The target is the PB1 domain of auxin-responsive protein IAA9 from rice (Oryza sativa subsp. japonica). The site is formed mostly by beta strands and nearby loops, with hydrophobic side chains among charged ones. The binder is a 115-residue nanobody.

Target sequence: ANYVKVKKEGDAIGRKVDLALHSSYDELAATLARMFPTNDHQGEKKMANDDHGDAAGPVVTYEDGDGDWMLVGDVPWDDFARSVKRLKILG

Starting nanobody: QVQLQESGGGLVQPGGSLRLSCAASGSISRILSTGWYRQPPGKQREWVATITRRGEIDYADSVKGRFAISRDNAKNTVYLQMNDLKPEDTAVYYCNAIMRSGTSWGQGTQVTVSS

Modelled complex:
């Protein structure tokens, strides 16, 4: 087991994800989508563009082994899985 | 993209206060989160505080109760109010901004707390 705390911005209570059950960012994204479902039927139809930062939906960040907050997906999965301390979902 | 400029550092006695500023320019509407970090002499950079675009705030345990992060959207500036400063707060302080496209960092501002 490799549990990592995850908190979504605006939620009072955090959750945990067992990274040992995951081998890719796609698998992690699927787990997070199940844990933090959206109720917005039009969410995937919002335009993703650079002038409206929240239009592209939530962004997942993590605290790395050095304590820096980084974007999930910035390094290969194995490096991420070894270094991540906790996750925060923005937006 | 986004450029960040820190200011407000300086020399202060223990127990004193300083307010750091992180002024943002460029594509500032893309910023999702702004953070403060510090690098003490001879040590690794460490996280200090974060404020998200929606206003959610978090602090490292070592600064809770002494430091306060805030934001002035009219000036596109994030502040770090540092009170009850201690010698161990001596560091170069950096701000960063997290966007969907990546992160941007400022150049740093020196804070020295010395008796």
């Amino acid at each position: 087991a490799n549990y990592v705390k995850v908190k979504k911005e605006g939620d009072a209570i955090g959750r945990k994800v067992d990274l040992a059950l995951h081998s890719s960012y796609d698998e992690l994204a699927a787990t997070l989508a199940r844990m933090f479902p959206t109720n917005d039927h039009q969410g995937e139809k919002k335009m993703a563009n650079d002038d409206h930062g929240d239009a592209a939906g939530p962004v997942v960040t993590y605290e790395d082994g050095d304590g820096d907050w980084m974007l999930v997906g910035d390094v290969p999965w194995d490096d991420f899985a070894r270094s991540v301390k906790r996750l925060k979902i923005l937006g | 993209q986004v450029q960040l400029q820190e200011s407000g550092g300086g020399l202060v006695q223990p127990g004193g206060s300083l307010r750091l500023s992180c002024a943002a320019s460029g594509s500032i509407s893309r910023i999702l989160s702004t953070g403060w970090y510090r690098q003490p002499p001879g040590k690794q950079r460490e996280w200090v505080a974060t404020i998200t675009r929606r206003g959610e705030i978090d602090y490292a345990d070592s600064v809770k109760g002494r430091f306060a992060i805030s934001r002035d959207n009219a000036k596109n500036t994030v502040y770090l109010q540092m009170n009850d400063l201690k010698p161990e707060d001596t560091a170069v302080y950096y701000c960063n901004a997290i966007m969907r496209s990546g992160t941007s960092w400022g150049q740093g501002t020196q804070v020295t707390v010395s008796s």

All structures here, and all verdicts on binding, are computed rather than measured. Numbering is sequential along each chain and follows no antibody scheme. Mutations are always in the binder, and each design is built from the reference, meaning the best design so far.

## Design 1: positions 52 and 53

The thing to know about T to P at position 52 with R to G at position 53 is that the pair greatly weakens predicted binding. In the reference's CDR2, T52 hydrogen bonds to target E9, while R53 has no steady partner. The mutant cannot be placed reliably. Proline removes the hydroxyl and glycine adds flexibility, so either could be responsible.

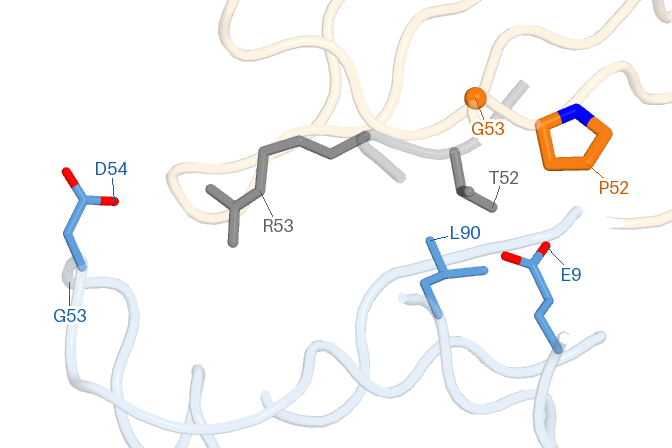
T to P at position 52 and R to G at position 53 near target E9 and L90, with old side chains gray, new ones orange and target residues blue. Only one of the repeated predictions is pictured each time, with dashes for its possible hydrogen bonds; the text counts only contacts that most of the models share.

## Design 2: position 50

Once T to V at position 50 is introduced, the nanobody becomes a weaker predicted binder. T50 in CDR2 only grazes target W69, and the mutant's binding mode is uncertain. Valine has nearly the same shape, which suggests that trading the hydroxyl for a methyl group is the cost.

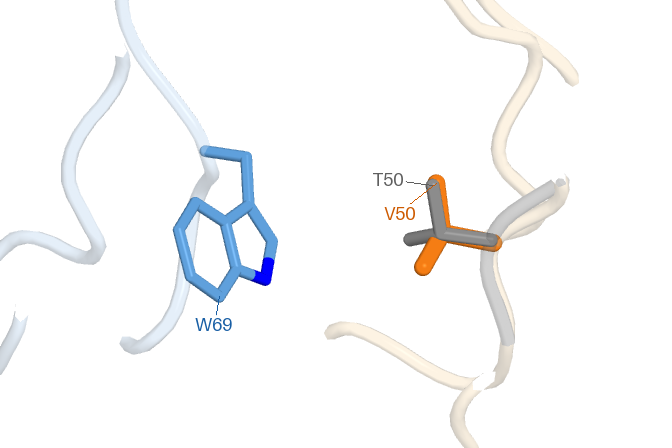
T to V at position 50, beside target W69.

## Design 3: positions 30 and 56

With R to N at position 30 and E to A at position 56 in place, the binder is predicted to fall far below the reference. R30 in CDR1 makes no lasting contact, but E56 in CDR2 forms salt bridges with target K7 and K88 and hydrogen bonds to the target's G10 backbone. Losing that carboxylate is the likelier cause, though the mutations come together and yield no dependable complex.

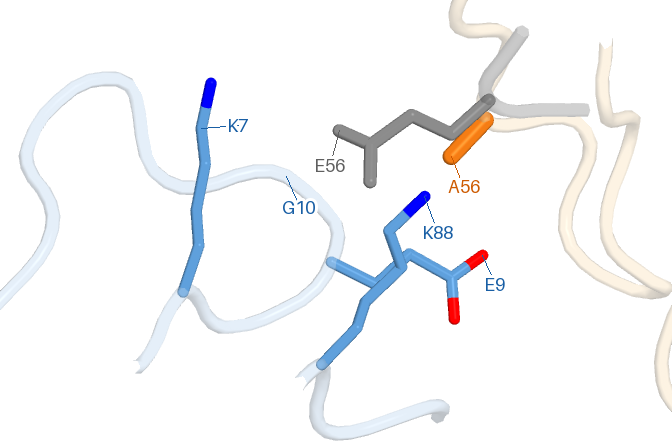
E to A at position 56, with target K7, E9, G10 and K88.

## Design 4: positions 32 and 99

Combining L to I at position 32 with M to R at position 99 weakens the modelled interaction. L32 in CDR1 rests against target V59, and M99 in CDR3 brushes target L71. Altered branching or a new charge might suit these hydrophobic neighbours poorly, but the mutant's placement is too uncertain to tell.

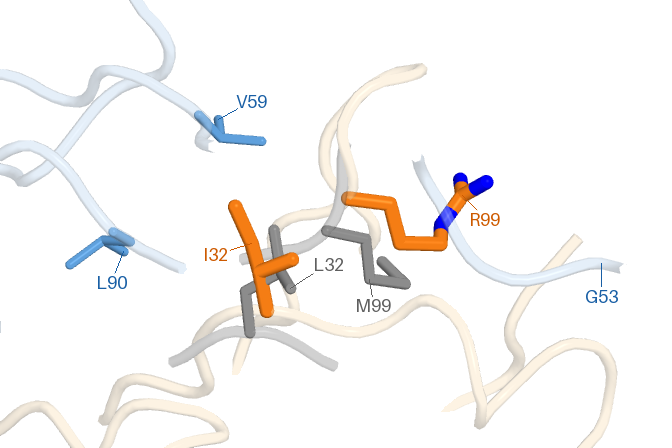
L to I at position 32 and M to R at position 99, with target V59 and L90.

## Design 5: positions 53 and 58

Once R to L at position 53 and D to N at position 58 go in, predicted binding drops. Of these CDR2 residues, only D58 has a steady contact, a salt bridge to target R86. Neutral asparagine cannot form that bridge, a plausible explanation with no reliable mutant structure to check it against.

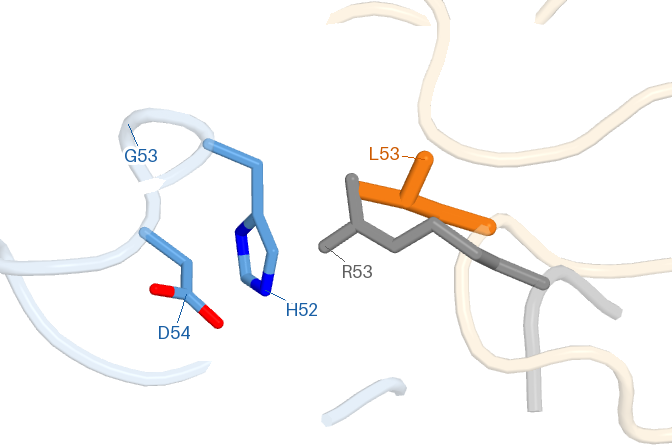
R to L at position 53, near target H52, G53 and D54.

## Design 6: positions 54 and 56

With R to L at position 54 and E to D at position 56, the binder is expected to roughly match the reference. In CDR2, L54 gives up arginine's contact with target G91 but stays against target E9, adding a backbone hydrogen bond. The shorter D56 keeps the bridge to target K88 and loses the one to K7. The starting nanobody remains the reference.

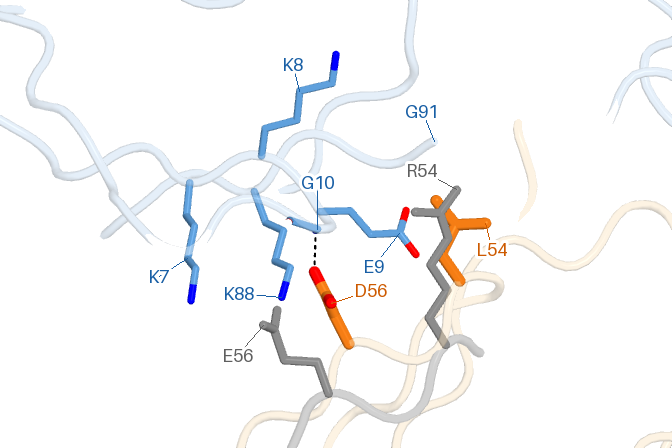
R to L at position 54 and E to D at position 56, with target K7, E9, K88 and G91.

## Design 7: positions 32 and 33

The thing to know about L to W at position 32 with S to M at position 33 is that they strengthen the predicted interaction. In CDR1, W32 keeps leucine's contact with target V59 and adds L90. Where S33 only skims target L90, M33 lies against both L90 and W69. Elsewhere, binder T50 and I98 gain contacts with target W69 and M70 respectively, and binder D58 switches from target R86 to K88. Fuller hydrophobic coverage probably explains the gain, and both mutations carry forward.

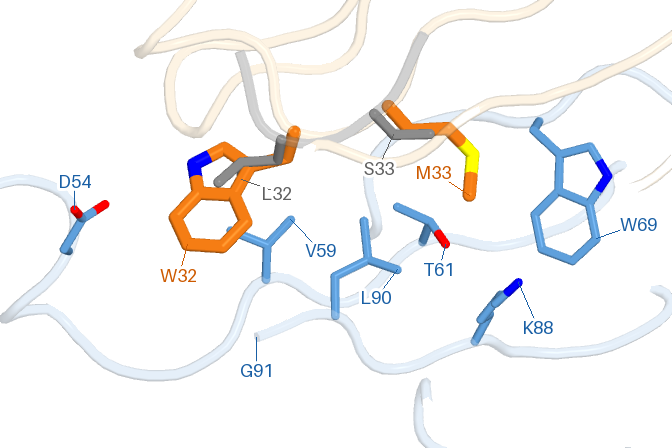
L to W at position 32 and S to M at position 33, with target V59, W69 and L90.

## Design 8: positions 56 and 103

Once E to K at position 56 and T to I at position 103 are introduced, computed binding becomes far weaker. In the reference, E56 pairs with target K88, and T103 in CDR3 touches target M70. Repulsion between the lysines is a reasonable suspect, but no trustworthy complex emerges, and I103 may contribute.

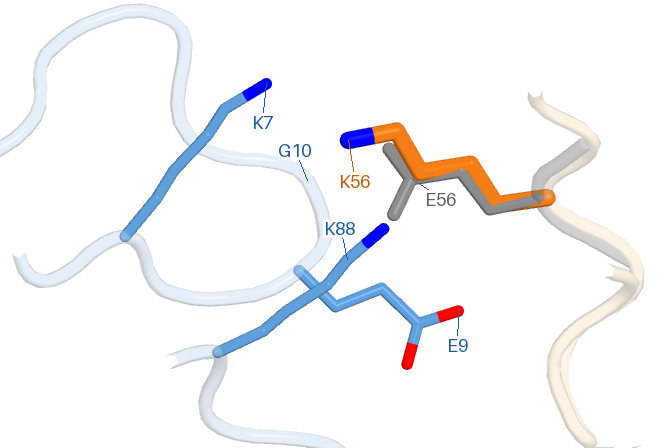
E to K at position 56, overlaid on the earlier design's pose near target K7, E9 and K88.

## Design 9: position 33

With M to A at position 33 in place, the binder is predicted to underperform the reference. Alanine loses target W69 and hardly reaches L90, and binder T50 and I98 also come away from W69. This single mutation suggests that methionine's length helps hold the hydrophobic cluster together, so M33 stays.

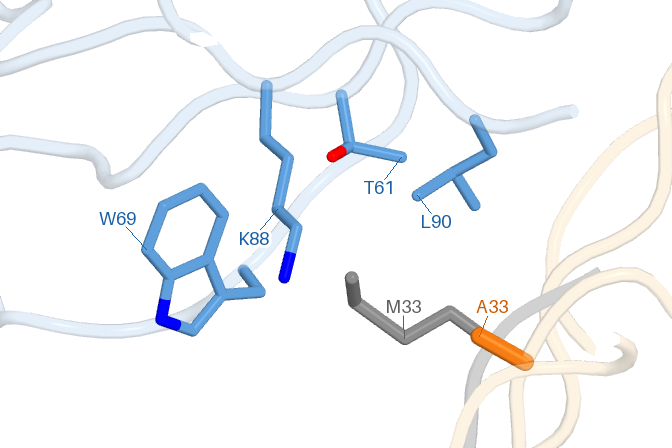
M to A at position 33, with target W69 and L90.

## Design 10: positions 50 and 56

Pairing T to Y at position 50 with E to D at position 56 strengthens the modelled interaction. Y50 keeps threonine's contact with target W69 and extends to K88. D56 preserves the salt bridge to target K88 and now sits against that side chain, while binder D58 returns to target R86. Tyrosine offers a broad ring and, unlike valine, retains a hydroxyl, though its share of the gain is not isolated. This becomes the reference.

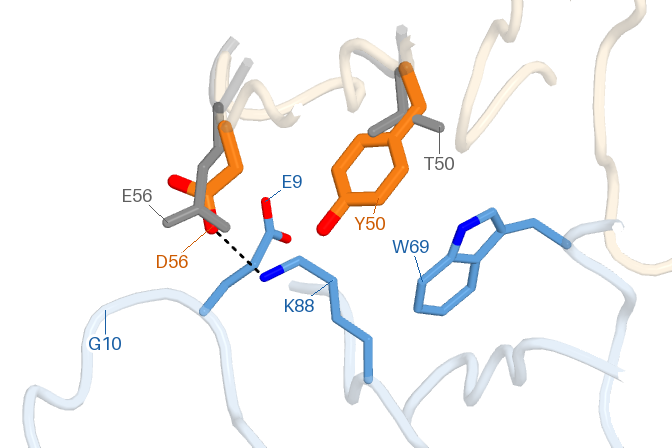
T to Y at position 50 and E to D at position 56, with target E9, W69 and K88.

## Design 11: position 54

Once R to A at position 54 is introduced, predicted binding is about the same. Contact with target G91 disappears, but A54 still meets target E9 and makes a backbone hydrogen bond to it. The long, charged side chain seems dispensable. Without a gain, the reference keeps R54.

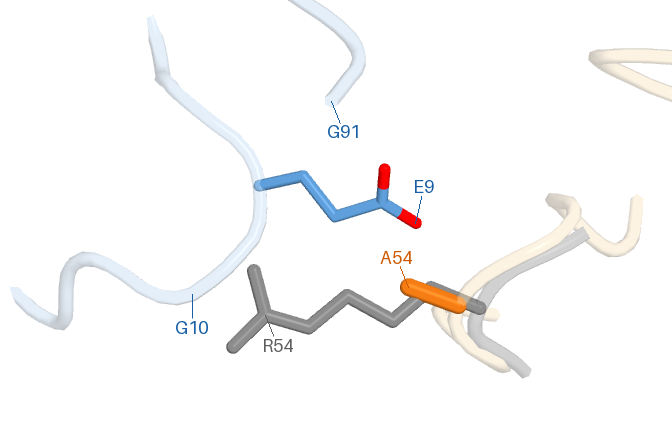
R to A at position 54, with target E9, G10 and G91.

## Design 12: position 56

With D to R at position 56, the binder is expected to trail the reference by a wide margin. The mutation replaces the acidic partner of target K88 with a bulky positive group. The mutant has no convincing placement, but charge repulsion would fit both this result and the earlier lysine.

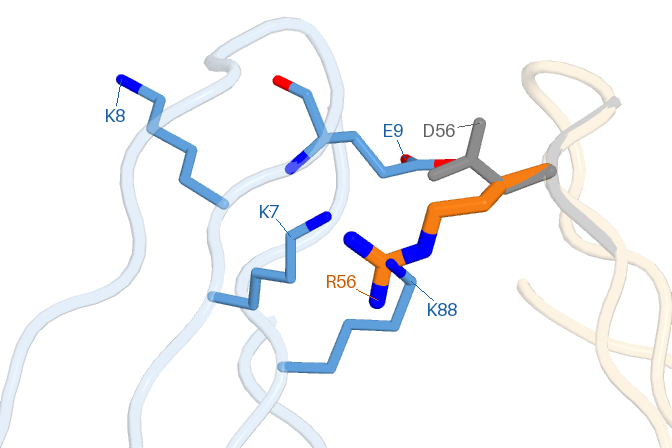
D to R at position 56, overlaid on the earlier design's pose near target K7, E9 and K88.

## Design 13: positions 52 and 54

Together, T to S at position 52 and R to I at position 54 sharply weaken the predicted interaction. S52 keeps the hydrogen bond to target E9 but loses threonine's packing against E9 and L90. I54 touches target E9 without the hydrogen bonding seen with arginine, leucine or alanine here. The missing methyl, isoleucine's branching near the backbone, or both may be to blame.

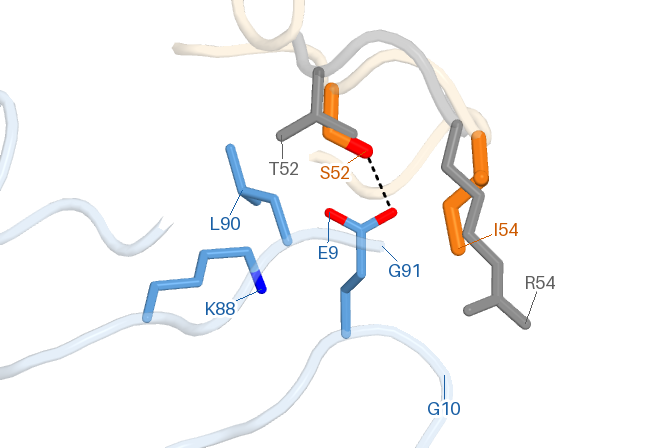
T to S at position 52 and R to I at position 54, with target E9, L90 and G91.

## Design 14: position 32

Once W to K at position 32 is introduced, the nanobody becomes a tighter predicted binder. Lysine contacts target V59 and L90 as tryptophan does, presumably through its hydrocarbon stem. Binder D56 gains a hydrogen bond to the target's G10 backbone and loses a close like-charge approach to E9, while binder Y50 and I98 each shed a contact. The contacts at position 32 alone do not explain the gain. K32 joins the reference.

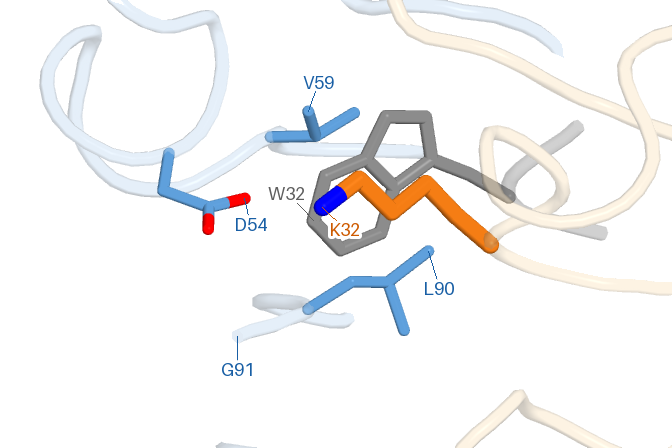
W to K at position 32, with target D54, V59 and L90.

## Design 15: position 50

With Y to P at position 50 in place, modelled binding falls far short of the reference. The ring that lies against target W69 is gone, and no reliable complex is found. Proline also lacks a backbone NH, so it may distort the binder locally.

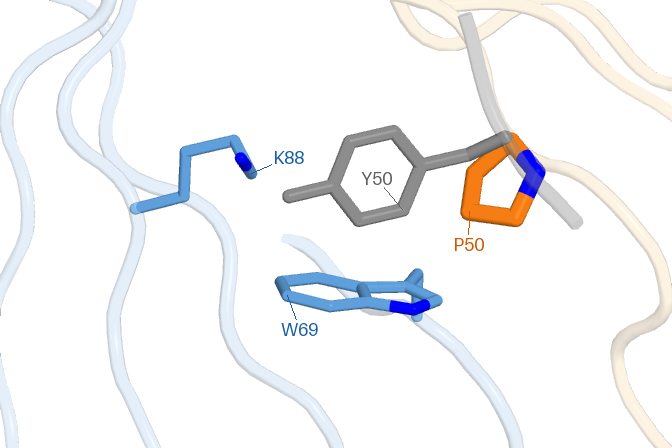
Y to P at position 50, with target W69 and K88.

## Design 16: position 98

The thing to know about I to V at position 98 is that it greatly weakens predicted binding. I98 in CDR3 spans target T61, W69 and L71, whereas valine reaches only L71. One carbon apparently matters a lot in a snug spot.

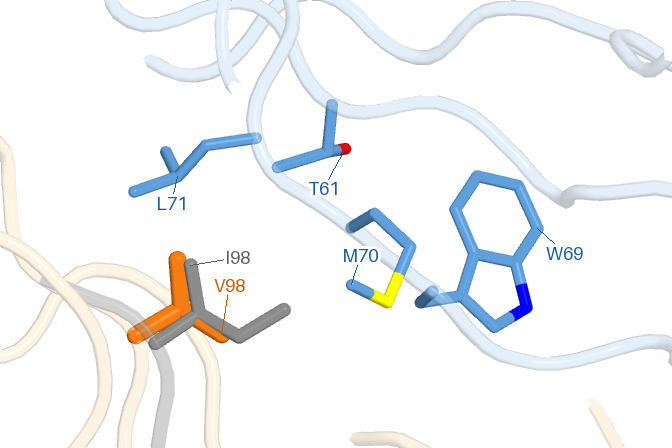
I to V at position 98, with target T61, W69 and L71.

## Design 17: position 56

Once D to I at position 56 goes in, the computed interaction becomes much weaker. Isoleucine still touches target E9 but loses the K88 salt bridge and the G10 hydrogen bond. Binder M33 and I98 also lose target W69, suggesting that the acid helps seat the wider interface.

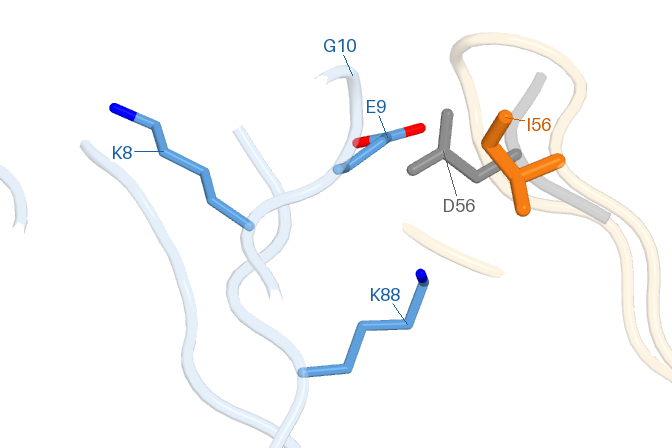
D to I at position 56, with target E9, G10 and K88.

## What this target wants

The best overall is design 14, predicted to bind far better than the start. It carries L to K at position 32, S to M at position 33, T to Y at position 50 and E to D at position 56.

Final nanobody: QVQLQESGGGLVQPGGSLRLSCAASGSISRIKMTGWYRQPPGKQREWVAYITRRGDIDYADSVKGRFAISRDNAKNTVYLQMNDLKPEDTAVYYCNAIMRSGTSWGQGTQVTVSS

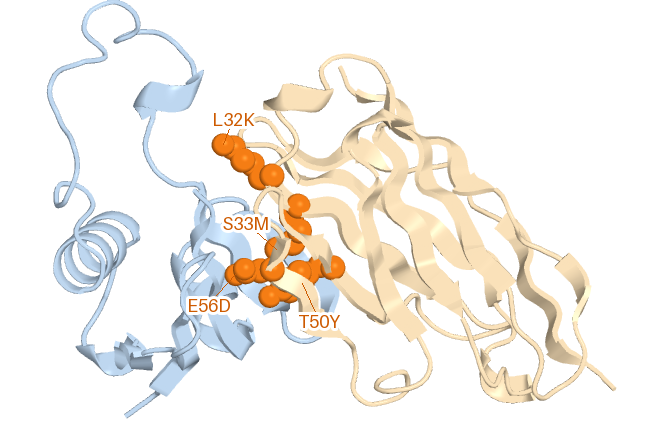
The final complex, with the target pale blue, the binder pale orange and side chains that differ from the start as orange spheres.

The predictions favor close packing around target W69, supplied by binder M33, Y50 and I98. They also favor an acid at binder position 56 facing target K88, since every design without one fares far worse. Binder T52 at target E9 and binder D58 at target R86 look worth keeping, though neither is mutated alone. Framework Y37, R45 and W47 engage the target's D68 and W69 but are untested.

On the binder, position 32 favors lysine over tryptophan, and position 54 accepts alanine. The predictions argue against shortening residues 33 or 98, putting valine or proline at 50, or making 56 neutral or positive.